# Edits to a nanobody against a polymerase beta nucleotidyltransferase domain-containing protein

The target was a polymerase beta nucleotidyltransferase domain-containing protein from the Parcubacteria group.

Target sequence: MLNLTEEQKTRLKVVAEKYSLKFVVAHGSYATGKEHKGSDLDIAVLGIKEIPFHKQLELHGDLANIFGDNEIRELDLKELNKTDALFRYLVVRDGVLLCGNNADYEEFKAYARRDFELSKDLFDLEELLVKKQNKLLHRAYA

Starting nanobody (numbered sequentially along the chain): QVQLQESGGGLVQPGGSLRLSCAASGTSFISDAMGWYRQAPGKERELVASIFKDGSTSYAESVEGRFTISRDNVKNTLYLQMNSLKPEDTAMYYCRDLDTDSWGQGTQVTVSS

Co-folded model of the target and the binder:
Amino acid sequence: MLNLTEEQKTRLKVVAEKYSLKFVVAHGSYATGKEHKGSDLDIAVLGIKEIPFHKQLELHGDLANIFGDNEIRELDLKELNKTDALFRYLVVRDGVLLCGNNADYEEFKAYARRDFELSKDLFDLEELLVKKQNKLLHRAYA
Amino acid sequence: QVQLQESGGGLVQPGGSLRLSCAASGTSFISDAMGWYRQAPGKERELVASIFKDGSTSYAESVEGRFTISRDNVKNTLYLQMNSLKPEDTAMYYCRDLDTDSWGQGTQVTVSS
């Protein structure tokens, strides 16, 4: 289970303001309390706008100064603006808000759940269409 | 409750320097975490620099290498040394106590020829 000191919370607030983040979320095993030796510390962020790659590297460094990043526990950072629907769903399913506006996070959770359900439906339809196509091809060659 | 007072603002030519000060008043000390913010006309307030009691600092990209935040815990004072000032640095500068979320009233910095 991830527990932040008051100093860590204040440092995280400063980092969030520096990079214009709407929120910072822990996810994965440290968010669910199922971490073990060697588990990564999984952090996801949402910027007000897409964060350029070089700034993501700086952000990782600044977060590493707060939480640590080493061979025993690596810090994994994902910027949510360009992730897939499954990943966003898993983040919000298990995520613990560390910093940011709670209303922004609640809005994002609603979006991520809806987006995942739409993506799942389209994937299921795609599978049915592929099976139908293969069936038609087997008839043509049989 | 912390009350903060900024000073040291003014009019300066491009390339010049200014040193801002922020002092806590009353019975309070500045907290372990302090910051400088600025707000230019028509823009939102932005973080410029932060400092913690252990001396660790962070800077906005636009001021890195030109501005230096520091604190004197004996004098209970926060400083912002601003060098190589540009017209883009023109703003109202605010001191903020990050632990109590207290703001000063601001000091104007104007960089103009």
């Amino acid at each position: 289970m991830l527990n932040l000191t008051e100093e860590q919370k204040t440092r995280l607030k400063v980092v969030a303001e520096k990079y214009s983040l709407k929120f910072v979320v822990a996810h994965g095993s440290y968010a669910t309390g199922k971490e073990h030796k060697g588990s990564d510390l999984d952090i996801a962020v949402l910027g007000i706008k897409e964060i350029p790659f070089h700034k993501q590297l700086e952000l990782h460094g600044d977060l590493a100064n707060i939480f640590g990043d080493n061979e025993i526990r690596e810090l994994d950072l994902k910027e949510l603006n360009k992730t897939d629907a499954l990943f966003r769903y898993l983040v919000v399913r298990d995520g613990v808000l560390l910093c940011g506006n709670n209303a922004d996070y609640e809005e994002f959770k609603a979006y991520a759940r809806r987006d995942f359900e739409l993506s799942k439906d389209l994937f299921d339809l795609e599978e049915l269409l592929v099976k139908k196509q293969n069936k038609l091809l087997h008839r043509a060659y049989a | 409750q912390v009350q903060l007072q900024e000073s040291g603002g003014g009019l300066v030519q491009p390339g010049g320097s200014l040193r801002l000060s922020c002092a806590a008043s009353g019975t309070s000390f500045i907290s372990d975490a302090m910051g400088w913010y600025r707000q230019a006309p028509g823009k939102e307030r932005e973080l410029v620099a932060s400092i913690f009691k252990d001396g660790s600092t962070s800077y906005a990209e636009s001021v890195e290498g030109r501005f230096t935040i520091s604190r004197d815990n004996v004098k209970n004072t926060l400083y912002l040394q601003m060098n190589s000032l540009k017209p883009e640095d023109t703003a109202m500068y605010y001191c903020r106590d990050l632990d109590t979320d207290s703001w000063g009233q601001g000091t104007q910095v104007t960089v103009s020829s």

All structures and binding effects described here were predicted by computation, not measured.

## 1. D54H

D54H replaced an acidic side chain in the binder's CDR2 with an imidazole. Asp54 had no assignable contacts, because the starting design could not be placed reliably on the target. The mutant was predicted to bind more weakly. Its position was also uncertain, leaving no structural explanation.

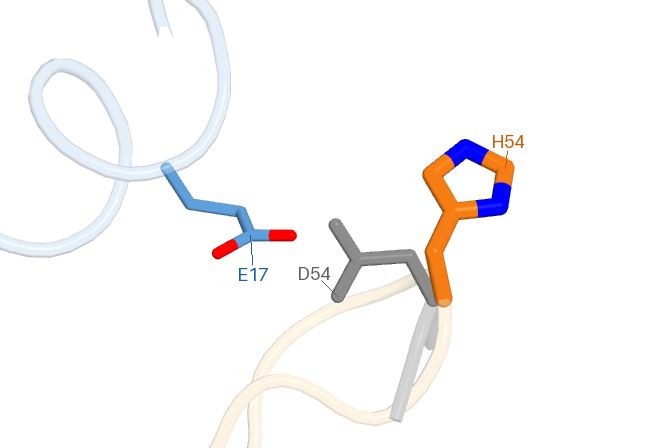
D54H near target Glu17, with the old binder laid onto the new pose; in close-ups the old side chain is gray, the new one orange and target residues blue. Only one of the repeated predictions is pictured each time, with dashes for its possible hydrogen bonds; only those that persist from model to model count as bonds in the text.

## 2. S50R

S50R put a long, positively charged side chain in place of a small CDR2 serine with no known partner. Predicted affinity fell. No dependable binding mode emerged for Arg50, and the starting sequence remained the working design.

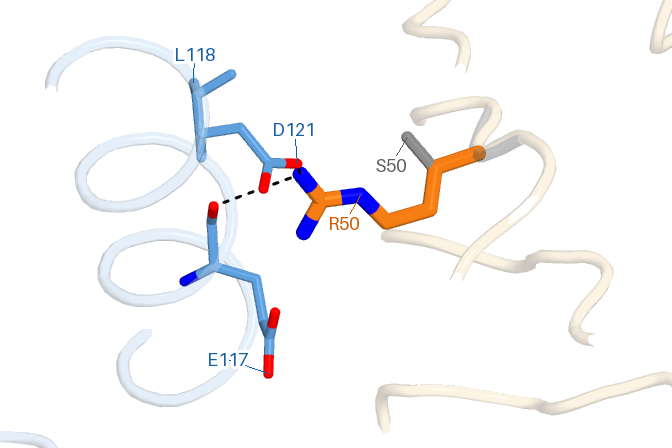
S50R near target Glu117, Leu118 and Asp121, with the old binder laid onto the new pose.

## 3. L98H

In CDR3, L98H exchanged a hydrophobic leucine, its contacts still undefined, for a polar ring. The edit was computed to be unfavorable. Histidine is generally costlier to bury than leucine, but the complex was too uncertain to show whether that mattered here.

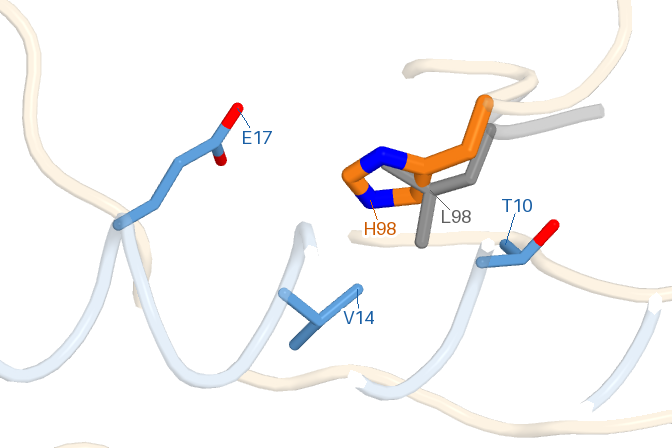
L98H with target Thr10, Val14 and Glu17.

## 4. A33L+D54Y+D99N

This mutant enlarged Ala33 in CDR1 and removed negative charges at Asp54 in CDR2 and Asp99 in CDR3. None of these residues had an established target contact. The combination was less likely to bind, by the model. It gave no trustworthy pose, and the effects of its edits could not be separated.

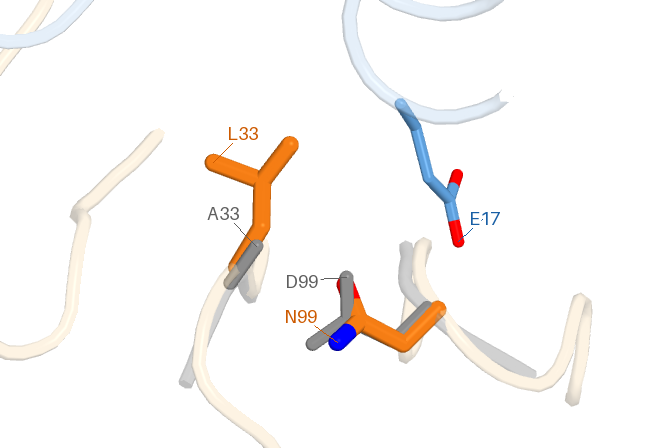
D99N and A33L near target Glu17, with the old binder laid onto the new pose.

## 5. S50V+F52N+S56L

In CDR2, Ser50 and Ser56 became hydrophobic while the aromatic Phe52 became a polar amide. What the original residues touched was unknown. This redistribution of polarity was predicted to diminish binding. The nanobody again found no convincing position on the target.

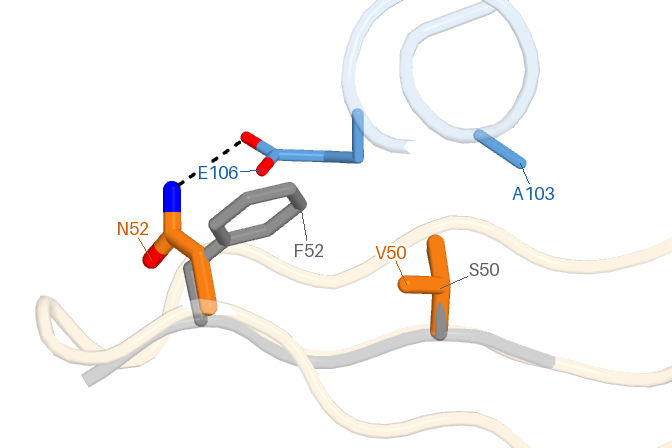
F52N and S50V near target Ala103 and Glu106, with the old binder laid onto the new pose.

## 6. F52L+S58T+L98I

These edits changed shape more than polarity, removing the ring of Phe52 and adding beta branching at Ser58 in CDR2 and Leu98 in CDR3. The old side chains had no defined partners. Predicted affinity fell, and the interface stayed unresolved. None of the first six mutants was carried forward.

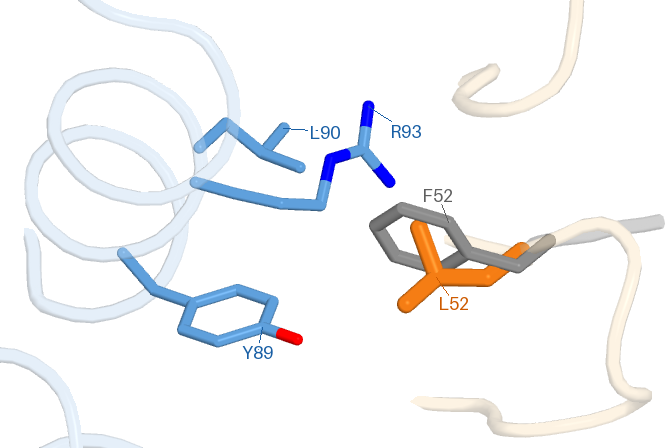
F52L near target Tyr89, Leu90 and Arg93, with the old binder laid onto the new pose.

## 7. D32N

D32N neutralized a CDR1 aspartate, also without known contacts, while preserving its size. The mutant was predicted to bind far more tightly and became the working design. The nanobody now adopted a defined pose against a target helix that included Arg11, Lys13 and Val14.

Asn32 itself made no persistent contact, so the contacts did not explain the gain. Removing the charge may have eased repulsion from acidic target residues such as Glu7, or changed the loop's preferred shape.

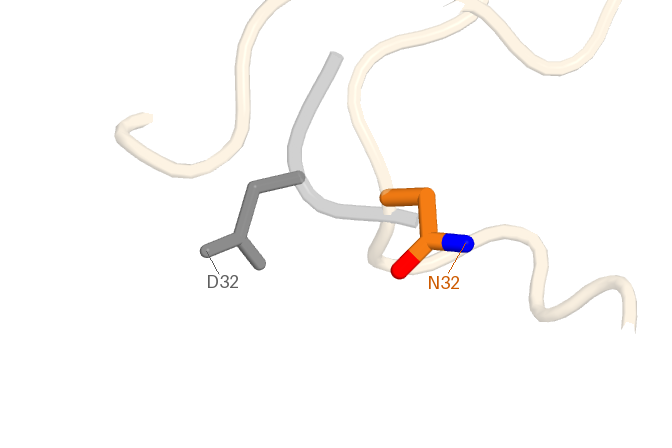
D32N, with no target residue close enough to be drawn.

## 8. F52Y

F52Y added a hydroxyl to the CDR2 ring that rested against target Arg11 and Val14. Predicted affinity fell sharply, and the edit was dropped. Tyr52 could not be assigned contacts because the pose was no longer reliable. In this sequence background, the ring may have sat in a way that left a hydroxyl without room or a hydrogen-bonding partner.

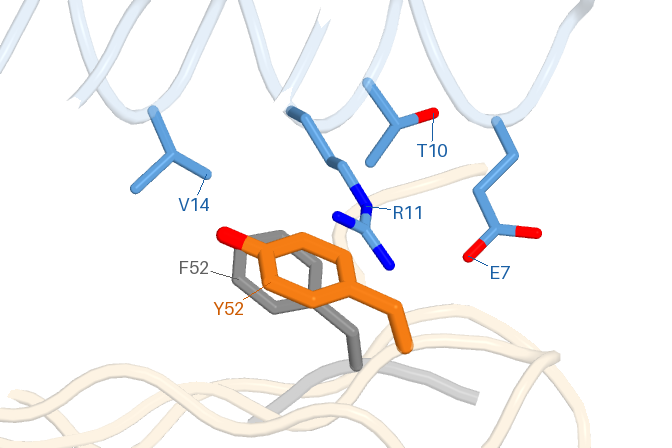
F52Y with target Glu7, Thr10, Arg11 and Val14.

## 9. A33F+K53R+L98Y

This mutant introduced aromatic rings in CDR1 and CDR3 and exchanged one basic residue for another in CDR2. Ala33 had grazed target Thr10, Lys53 had brushed target Glu7, and the backbone of Leu98 had hydrogen-bonded to target Lys13. The combination was computed to be strongly unfavorable. The defined pose disappeared. Added bulk beside the helix could have caused crowding, although no single edit could be blamed.

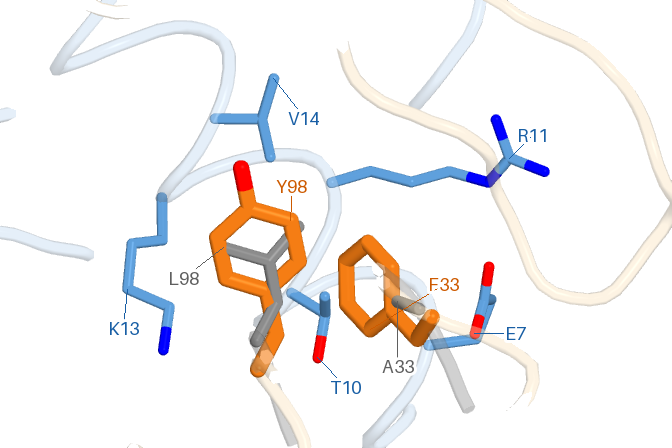
L98Y and A33F with target Glu7, Thr10, Arg11, Lys13 and Val14, the mutant laid onto the earlier design's pose.

## 10. S58R+Y59N+L98M

In CDR2, Ser58 became arginine and Tyr59 became asparagine; both had only skimmed target Lys18. Leu98, whose backbone bonded to target Lys13, became a flexible methionine. The mutant was much less likely to bind, by the model, and was set aside. It had no credible pose. Repulsion between binder Arg58 and target Lys18 was one possible cause, but the other edits may also have contributed.

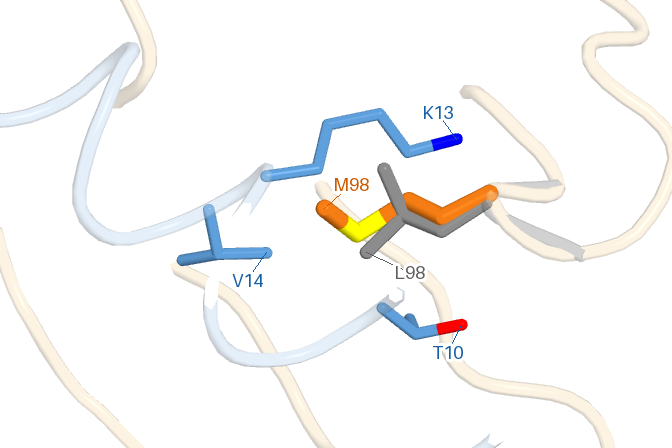
L98M with target Thr10, Lys13 and Val14, the mutant laid onto the earlier design's pose.

## 11. L98I

L98I moved the side-chain branch closer to the backbone at the CDR3 position that hydrogen-bonded to target Lys13. The edit was predicted to boost binding and joined D32N in the working design. Ile98 packed against target Val14, while the backbone bond was no longer seen. Its shape probably suited this small hydrophobic patch better than leucine's. The same edit had been part of mutant 6, but with other changes and without Asn32.

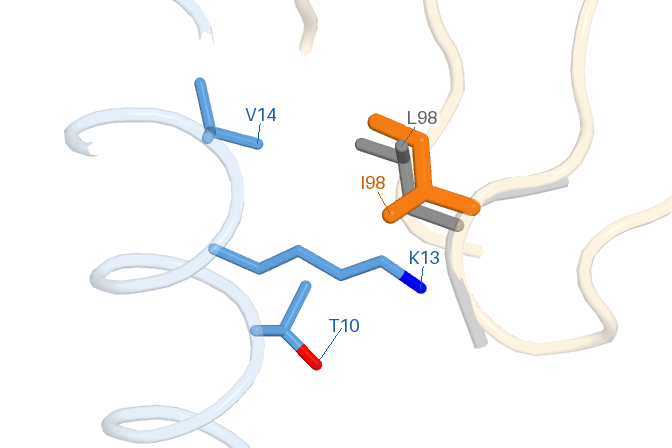
L98I with target Thr10, Lys13 and Val14.

## 12. F52Y

F52Y was applied to the design carrying Ile98, in which Phe52 lay against target Thr10, Arg11 and Val14. The mutant was predicted to bind far more weakly and was not kept. As in mutant 8, the model could no longer settle on a pose, suggesting that this arrangement of the loops also accommodated the hydroxyl poorly.

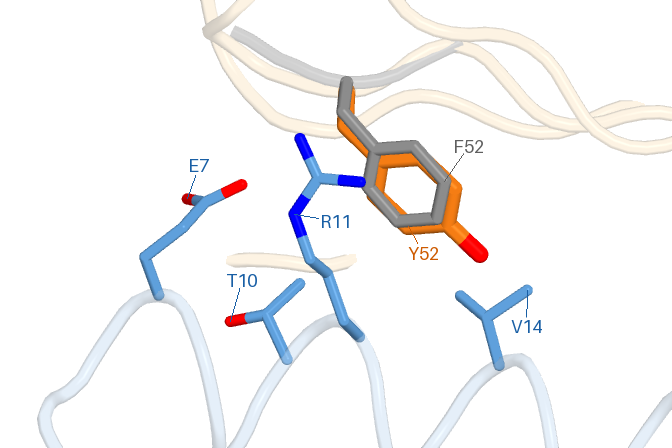
F52Y with target Glu7, Thr10, Arg11 and Val14, the mutant laid onto the earlier design's pose.

## 13. F52L+S56H+Y59K

All of these edits lay in CDR2. Phe52 had covered target Thr10, Arg11 and Val14, Ser56 had hydrogen-bonded to target Arg11, and Tyr59 had lightly touched target Lys18. Together they were predicted to diminish binding greatly, leaving the working design unchanged. No reliable interface remained. Losing the flat ring and placing a lysine near target Lys18 were both plausible costs, though neither was tested alone.

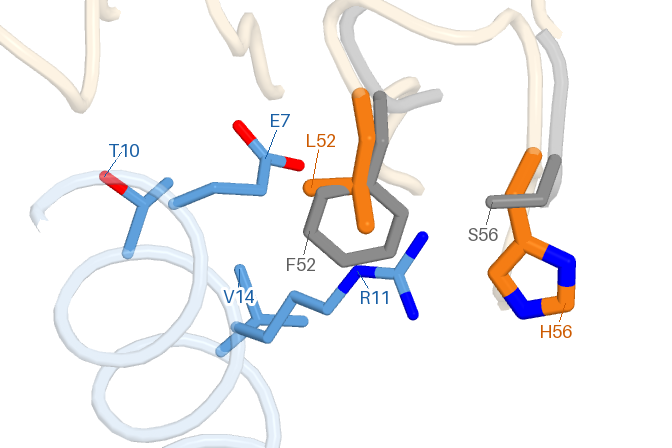
F52L and S56H with target Glu7, Thr10, Arg11 and Val14.

## 14. F29S+F52Y+I98F

This mutant replaced Phe29 in CDR1 with serine, added a hydroxyl to Phe52 and put an aromatic ring in place of Ile98. Phe29 had made no lasting target contact, Phe52 had packed against target Thr10, Arg11 and Val14, and Ile98 against Val14. Predicted affinity rose, and all three edits entered the working design.

Ser29 likewise made no steady contact. Tyr52 lay against target Arg11 and Val14, while Phe98 combined packing on Val14 with a backbone hydrogen bond to target Lys13. Elsewhere, binder Asn32 now met target Glu7 and Thr10, and binder Ser58 hydrogen-bonded to target Lys18. The bond from Ser56 to target Arg11 was lost, but so were close approaches of like charges, between binder Glu61 and target Glu58 and between binder Arg96 and target Lys13.

Since F52Y alone had twice been strongly unfavorable in the model, the accompanying edits probably reseated the nanobody in a way that accommodated tyrosine. The gain could be credited only to the combination.

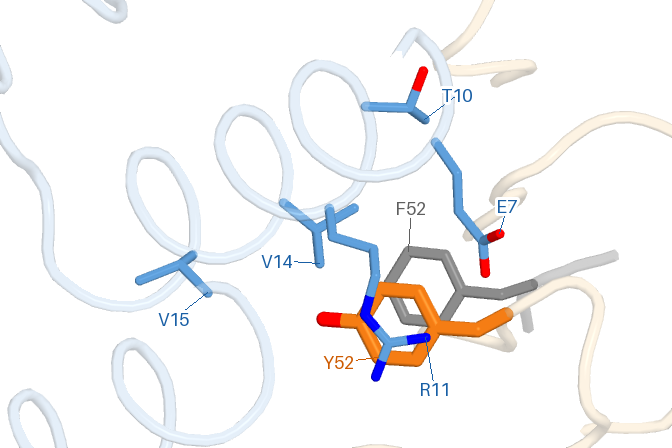
F52Y with target Glu7, Thr10, Arg11, Val14 and Val15.

## 15. F98M

F98M substituted a flexible thioether for the CDR3 ring. Phe98 had packed against target Val14 and bonded through its backbone to target Lys13. The edit was computed to be highly unfavorable and was discarded. Met98 retained both interactions, so the contacts alone did not account for the loss. A rigid ring may have filled the space beside Val14 better, at a smaller cost in conformational freedom.

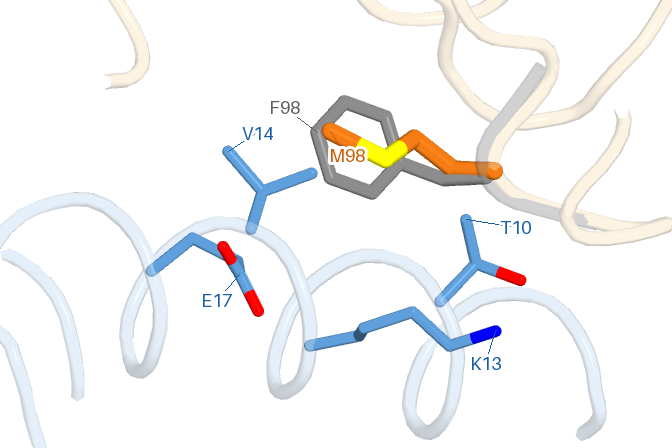
F98M with target Thr10, Lys13, Val14 and Glu17.

## 16. Y52F+K53N+F98L

This mutant restored the starting residues at positions 52 and 98 and neutralized Lys53 in CDR2. Tyr52 had rested on target Arg11 and Val14, Phe98 had engaged target Lys13 and Val14, and Lys53 had no regular partner. Predicted affinity dropped steeply, and the edits were not retained.

Phe52 packed against target Thr10 and Arg11, Leu98 touched Val14 without the backbone bond, and Asn53 remained unengaged. Binder Asn32 lost its packing, and binder Asp99 lost its hydrogen bond to target Thr10. Although Ser56 regained its bond to target Arg11, binder Asp54 approached target Glu7 and binder Arg96 approached target Lys13. The edits together seemed to shift the nanobody into a poorer electrostatic fit.

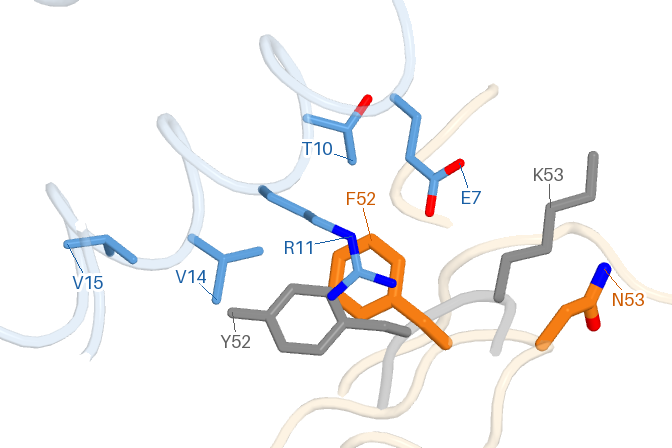
Y52F and K53N with target Glu7, Thr10, Arg11, Val14 and Val15.

## 17. D101G

D101G removed the CDR3 side chain that formed a salt bridge with target Lys13. The mutant was predicted to bind more weakly and was not adopted. Gly101 made no stable contact, and the backbone bond from Phe98 to Lys13 also disappeared. The aspartate probably both balanced the lysine's charge and held it near the loop, while glycine may have loosened the backbone.

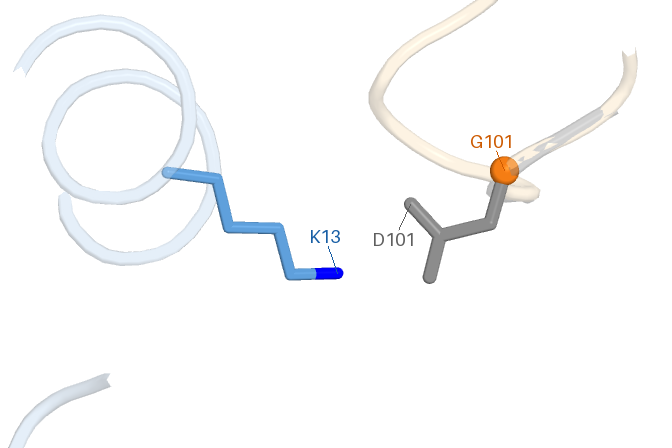
D101G with target Lys13.

## The final design and what the target favored

The best design overall was mutant 14, which differed from the start by F29S+D32N+F52Y+L98F. It was predicted to bind far more tightly than the starting nanobody, with moderate confidence in the modelled interface.

Final sequence: QVQLQESGGGLVQPGGSLRLSCAASGTSSISNAMGWYRQAPGKERELVASIYKDGSTSYAESVEGRFTISRDNVKNTLYLQMNSLKPEDTAMYYCRDFDTDSWGQGTQVTVSS

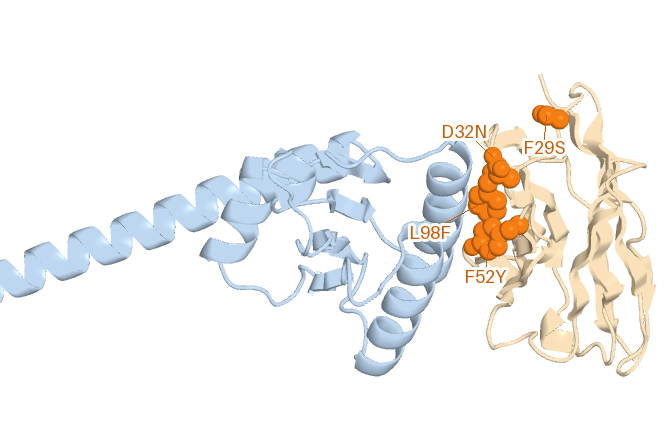
The whole final complex, with the target pale blue, the binder pale orange and side chains that differ from the start as orange spheres.

The predictions favored a binder that covered target Val14 with hydrophobic side chains and matched the helical charges around it. Aromatic rings at binder positions 52 and 98 served this purpose, with Tyr52 also lying against target Arg11. Neutral Asn32, the largest gain from a single edit, ultimately packed against target Glu7 and Thr10.

Around this center, binder Asp54, Arg96 and Asp101 formed salt bridges with target Arg11, Glu17 and Lys13, respectively. Binder Asp99 hydrogen-bonded to target Thr10, Ser58 to Lys18, and the Phe98 backbone to Lys13. In the framework, Tyr37 hydrogen-bonded to target Glu17, and Leu47 packed against Glu17 and Lys18. Of the salt bridges, only that of Asp101 was tested by a single edit in this pose.

The predictions argued against aspartate at binder position 32, methionine at 98 and glycine at 101. Less directly, they disfavored bulk at 33 and positive charge at 58 or 59, near target Lys18. Tyrosine at 52 was favored only alongside Ser29 and Phe98, so those residues were best kept as a set.